A lysine near the N terminus of the target, large ribosomal subunit protein uL23, offers a binder both a long aliphatic stem and a charged tip. Beside it lies a largely hydrophobic surface formed by a short strand, loops and helices. All structures and binding outcomes here are computed, and none has been measured.

Target: MKSKEVIIEPILTEKTNDLREKNQFVFRVDARANKIEVIQAVQSIFNVTPIGCNIINVKGKPRRVRYQVGRTPSWKKAIVTLKSGDSIPLFEGV

Starting binder: DEDRLSEEELIVAQFHLYTAIKLIEESGGNLSRSDRRYVRRAIRRFRRVSRRYLRRRARRLRLQQ

The two are predicted to dock like this:
Amino acid sequence: MKSKEVIIEPILTEKTNDLREKNQFVFRVDARANKIEVIQAVQSIFNVTPIGCNIINVKGKPRRVRYQVGRTPSWKKAIVTLKSGDSIPLFEGV
Amino acid sequence: DEDRLSEEELIVAQFHLYTAIKLIEESGGNLSRSDRRYVRRAIRRFRRVSRRYLRRRARRLRLQQ
Repeated sequence: MKSKEVIIEPILTEKTNDLREKNQFVFRVDARANKIEVIQAVQSIFNVTPIGCNIINVKGKPRRVRYQVGRTPSWKKAIVTLKSGDSIPLFEGV
Repeated sequence: DEDRLSEEELIVAQFHLYTAIKLIEESGGNLSRSDRRYVRRAIRRFRRVSRRYLRRRARRLRLQQ
């Protein structure tokens, strides 16, 4: 799976901002992605070597459609930990 | 919170632009059709979002005067 297909976007909330101070970076990733693919994608895109990665499965939410109940697609949250001294340039200007 | 959301949109747009640059570098300029579409979308998104961010910031500075 290509890196652009593995990592969908960074997750930016007050909580994830706090995690970045601890060298922990949170991304939305493809539901098919595993830990190894996420680590490799981060290495490829940002030229860093993660020391850890936690995957959290997020179930889709019930959505209202007229006369029927559906569900948004499930997705994965990845919390990637970098060693001290490594950074992701994307967040340095924030 | 509109300013925070605008900054978040800019960061997401920058992420896609950074990914697009990496695709170009790794391909040596020989992008697949799918990758070319991704690059074009990333560039358009970044231009749109950055212009919107700068307009909002400029308006905000005028209102503070």

That lysine is target K4. The binder lays helix 1 across the hydrophobic surface, while helix 2 reaches the lysine through D35 and Y38. Residues belong to the binder unless labelled as the target's. Each mutant is made from, and compared with, the incumbent, the best design so far.

## Mutant 1: K22→Y/D35→V

This pair is predicted to be damaging. In the incumbent, K22 rests against target I45, and D35 forms salt bridges with target K2 and K4. Valine cannot pair with those charges, a plausible cost, but the mutant has no reliable modelled position to inspect.

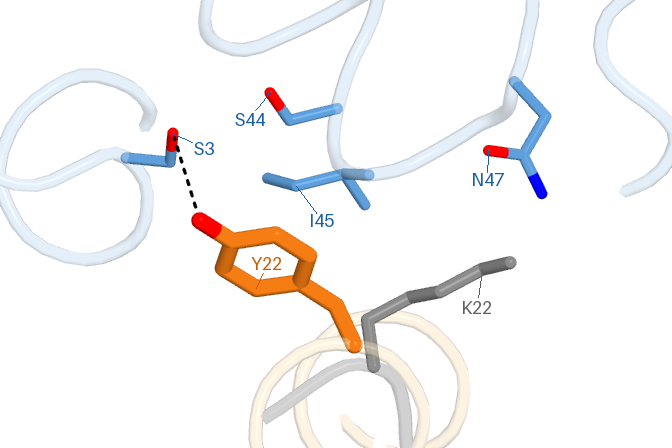
K22→Y near target S44, I45 and N47, with the old side chain gray, the new one orange and target residues blue. Dashes in these pictures mark polar contacts in a single prediction; the discussion ignores those that don't recur across predictions.

## Mutant 2: R4→D/T19→W

Predicted binding is weaker. On helix 1, R4 originally grazes target E14 and T19 lies against target K4. Aspartate may repel the glutamate and tryptophan may crowd the lysine, though the mutant's placement is too uncertain to tell.

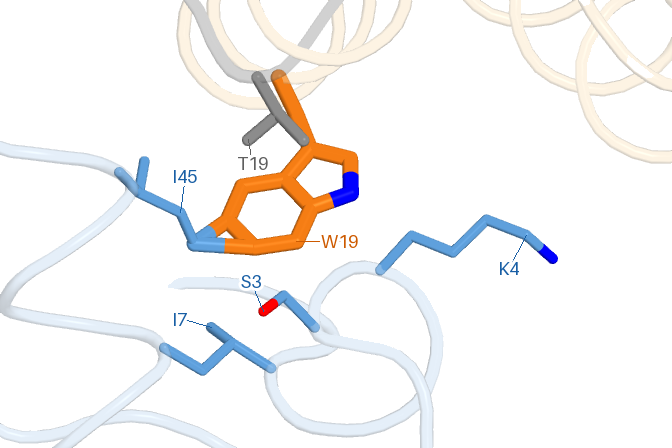
T19→W near target K4, I7 and I45.

## Mutant 3: I11→V/F15→V/Y38→R

The modelled interface deteriorates sharply, leaving no dependable pose. In the incumbent, I11 meets target L12, L90, F91 and V94, while F15 sits among target I7, I8, E9, P10, F46 and L90. Valines probably underfill this surface, and arginine at 38 would bring a like charge toward target K4.

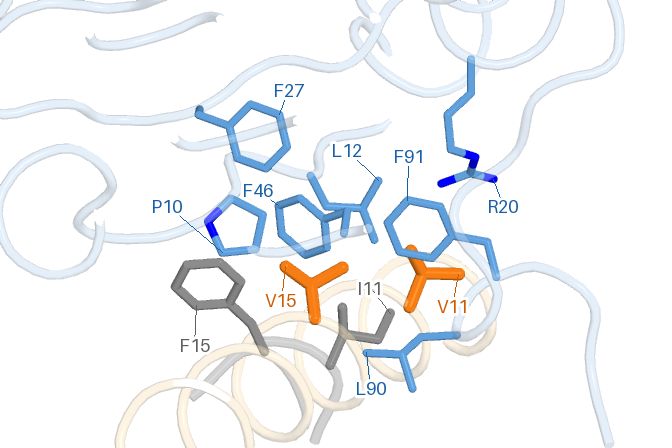
I11→V/F15→V near target P10, L12, F46, L90 and F91.

## Mutant 4: D3→L/E8→N/L17→Y

These helix 1 mutations are predicted to be tolerated, without clear gain. Positions 3 and 17 make no stable target contact before or after, and N8 leans on target L12 as E8 does. K22 gains a hydrogen bond to the backbone of target S44, but the starting design remains the incumbent.

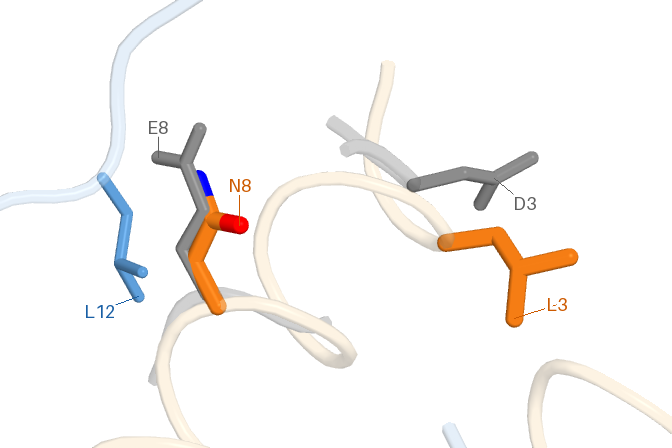
D3→L/E8→N, shown with target L12.

## Mutant 5: E8→N/E9→R/V12→I

The modelled interaction gets stronger, and this mutant becomes the incumbent. V12 only brushes target E9, P10 and L12, whereas the larger isoleucine settles against target L12. E7 also gains contact with target V94. Since N8 appears in the neutral mutant 4 and position 9 has no lasting contact, isoleucine is the likeliest contributor, though it is not tested alone.

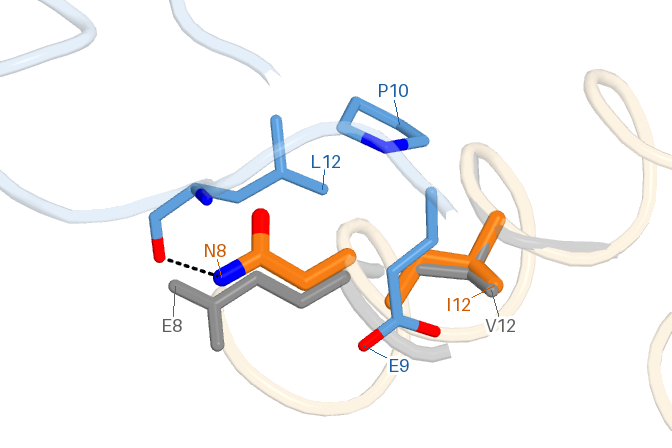
E8→N/V12→I near target E9, P10 and L12.

## Mutant 6: Y18→E/K22→R

The predicted effect is strongly negative. R22 preserves the lysine's hydrogen bond to the backbone of target S44. Y18, however, covers target I45 and F46, while E18 scarcely reaches target F46 and L90. A carboxylate beside these nonpolar residues is probably costly.

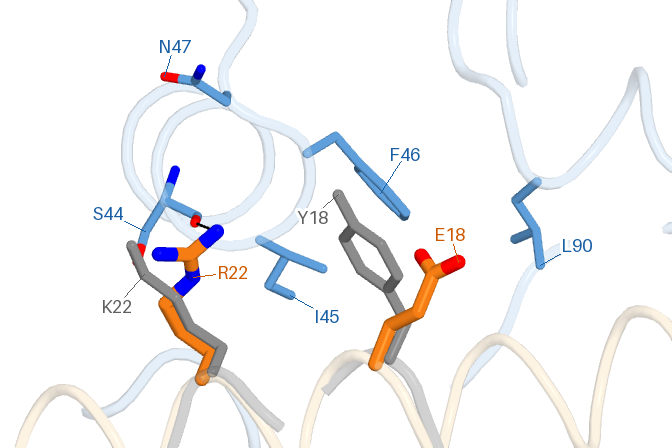
Y18→E/K22→R near target S44, I45, F46 and L90.

## Mutant 7: H16→K/T19→V

The modelled interface improves, and both mutations are kept. H16 hardly engages the target strand, but K16 hydrogen-bonds to the backbone of target I8. V19, with a methyl replacing threonine's hydroxyl, retains target K4 and adds target I45, so either mutation could help. Elsewhere, S34 gains a hydrogen bond to target K4, and E26 loses one to target S44.

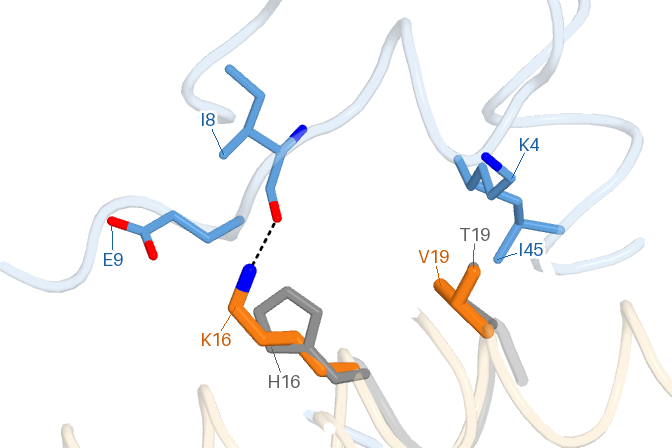
H16→K/T19→V near target K4, I8, E9 and I45.

## Mutant 8: V19→T/K22→I

Here the modelled interaction gets weaker. Restoring threonine gives up position 19's contact with target I45, and S34 loses its hydrogen bond. I22 now lies against target I45 and K16 pairs with target E9, apparently without compensating. This supports a nonpolar preference at 19.

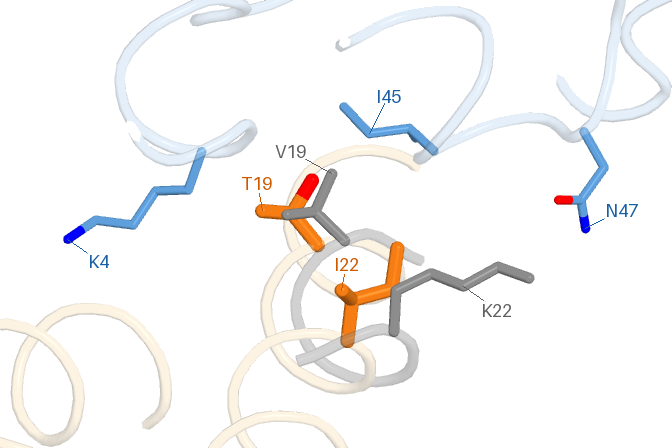
V19→T/K22→I near target K4, I45 and N47.

## Mutant 9: I12→Y/D35→Q

Predicted binding is much weaker. Tyrosine keeps isoleucine's contacts with target E9, P10 and L12, but neutral Q35 forfeits the salt bridges to target K2 and K4. N8 and S34 also lose their hydrogen bonds to the target. The missing charge is a likely cause, though tyrosine's bulk may contribute.

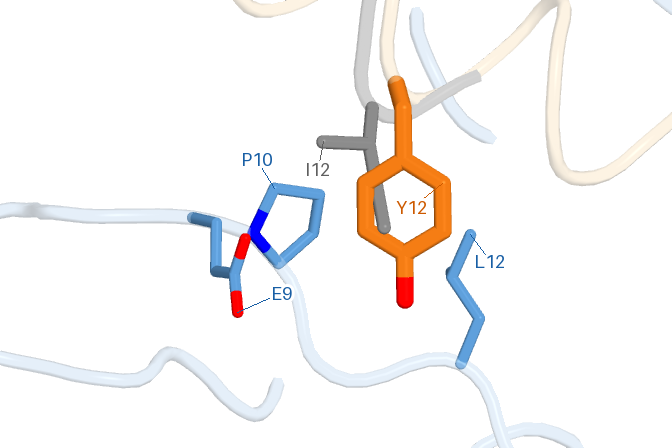
I12→Y near target E9, P10 and L12.

## Mutant 10: Q14→L/F15→P/D35→N

This combination is predicted to be severely damaging, and the mutant cannot be placed reliably. Proline removes the central aromatic ring and tends to break helices, while asparagine removes the charge facing the target lysines. Either could mask any effect of replacing Q14, which only skims target L90 and V94.

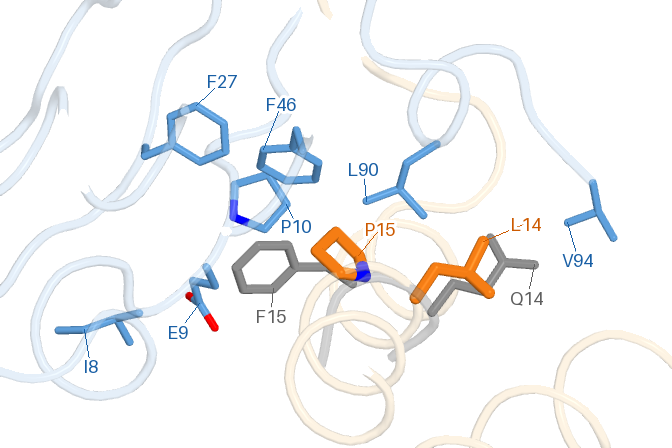
Q14→L/F15→P laid onto the incumbent's pose, near target P10, F46, L90 and V94.

## Mutant 11: N8→L/I11→G

The modelled interface deteriorates greatly. L8 still touches target L12, but its side chain cannot replace asparagine's hydrogen bond to that backbone. Glycine strips away the side chain that meets target L12 and F91, probably leaving a gap and loosening helix 1. I12 also loses packing contacts.

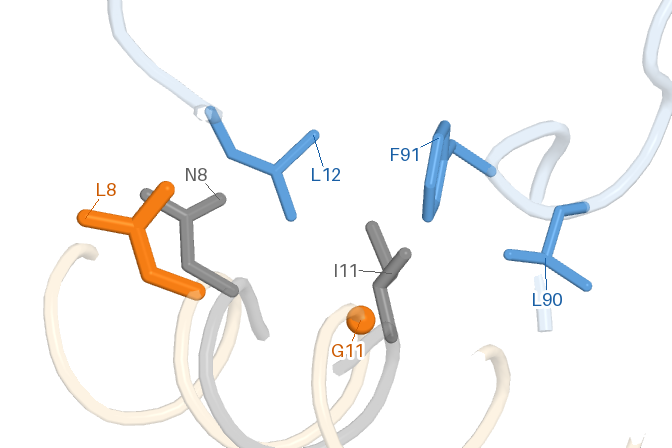
N8→L/I11→G near target L12, L90 and F91.

## Mutant 12: R4→M/F15→M/D35→P

The predicted effect is negative. Position 4 gives up only a marginal contact, and flexible, hydrophobic M15 keeps most of phenylalanine's neighbours, exchanging target I8 for target F27. P35 loses the salt bridges and may distort helix 2, as S34 and Y38 both release target K4. E26 pairs with that lysine instead.

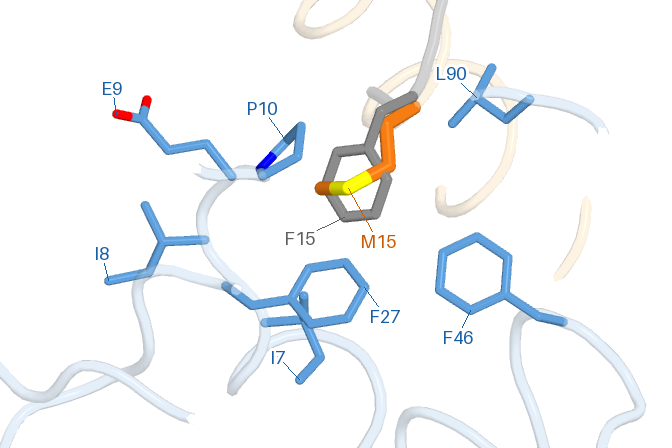
F15→M near target I8, P10, F27, F46 and L90.

## Mutant 13: I11→S/K22→S

With these serines, predicted binding is far weaker. Position 22 makes only glancing contacts before and after. Small, polar S11 loses isoleucine's close fit against target L12 and F91, suggesting, as glycine does, that this position needs hydrophobic bulk.

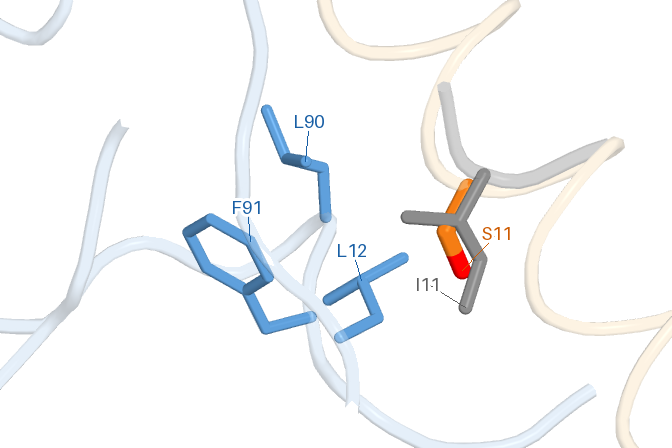
I11→S near target L12, L90 and F91.

## Mutant 14: D1→S/Q14→M/R52→A

These mutations are predicted to be advantageous, and all enter the incumbent. Neither position 1, in the terminal loop, nor 52, on helix 2, consistently touches the target. M14 nestles against target L90 and V94, which glutamine only skims, and I11 regains target L90. Added hydrophobic burial is the simplest inference.

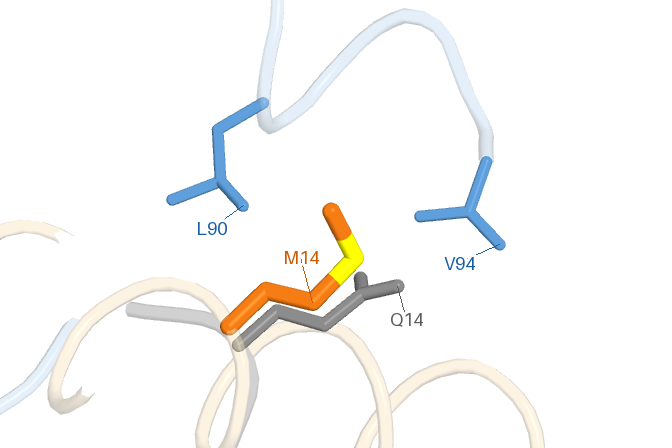
Q14→M near target L90 and V94.

## Mutant 15: Y18→T/L23→I

Predicted binding is stronger, so both mutations carry forward. T18 only grazes target I45 and F46, giving up tyrosine's packing against the latter, while I23 meets target K4 just as leucine does. The contacts do not explain the gain. It does suggest that mutant 6 suffers from something other than losing the ring, perhaps glutamate's charge.

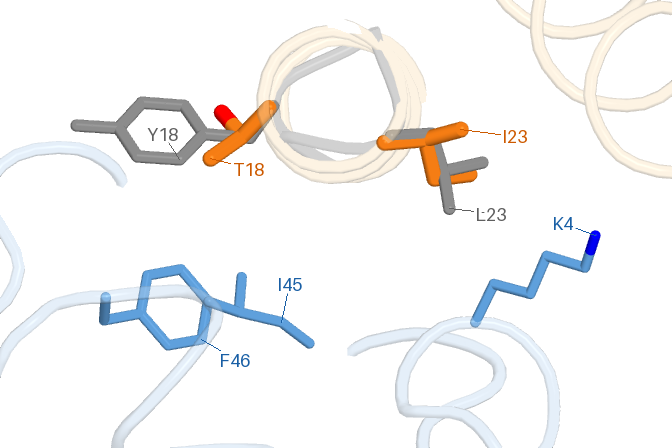
Y18→T/L23→I near target K4, I45 and F46.

## Mutant 16: N8→D/K16→Y/S34→D

The predicted effect is about neutral, and the incumbent stays. Y16 keeps the hydrogen bond to the backbone of target I8 and adds packing and a hydrogen bond with target E9. D8 and D34 lose hydrogen bonds to target L12 and K4 respectively, so gains and losses may cancel.

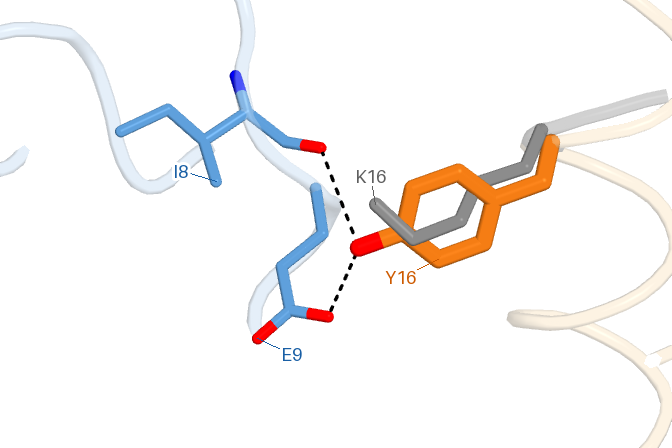
K16→Y near target I8 and E9.

## Mutant 17: V19→E/Y53→V

The modelled interaction gets much weaker. E19 still lies against target K4 and I45 but forms no salt bridge, so it may partly bury an unpaired charge. On helix 2, the shorter V53 loses tyrosine's contact with target V94, which could also matter.

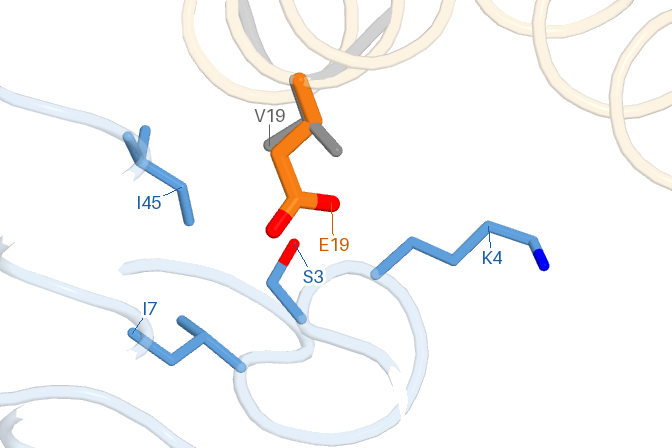
V19→E near target K4, I7 and I45.

## The resulting design

Mutant 15 is the overall best, with far stronger predicted binding than the start and a confidently modelled interface. It carries D1→S/E8→N/E9→R/V12→I/Q14→M/H16→K/Y18→T/T19→V/L23→I/R52→A.

Final binder: SEDRLSENRLIIAMFKLTVAIKIIEESGGNLSRSDRRYVRRAIRRFRRVSRAYLRRRARRLRLQQ

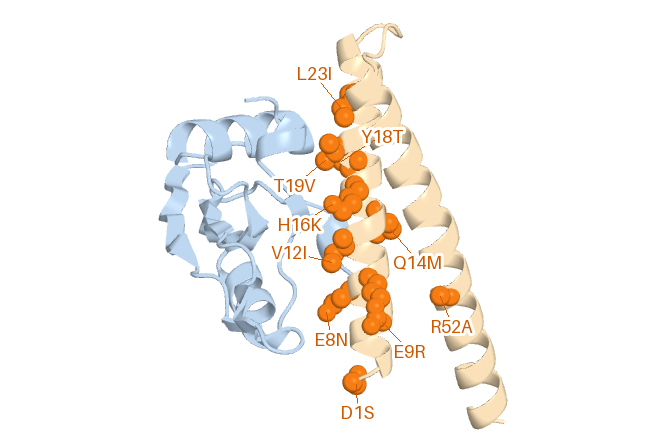
The final complex, with the target pale blue, the binder pale orange and side chains that differ from the start as orange spheres.

Because mutations always come in groups, preferences at single positions are inferences. The predictions favor a continuous hydrophobic face on helix 1: I11 against target L12, L90 and F91, I12 against target P10 and L12, M14 against target L90 and V94, and F15 between the target strand and target F46. Compact, nonpolar V19 extends this face to target K4 and I45.

Around that core, they favor hydrogen bonds from N8, K16 and K22 to the target backbone. Target K4 is best served in both its chemistries, with I23 and Y38 packing against it while S34 and negatively charged D35 meet its tip. The models argue against shrinking 11 or 15, placing glutamate at 18 or 19, removing the charge at 35, and putting proline into either helix.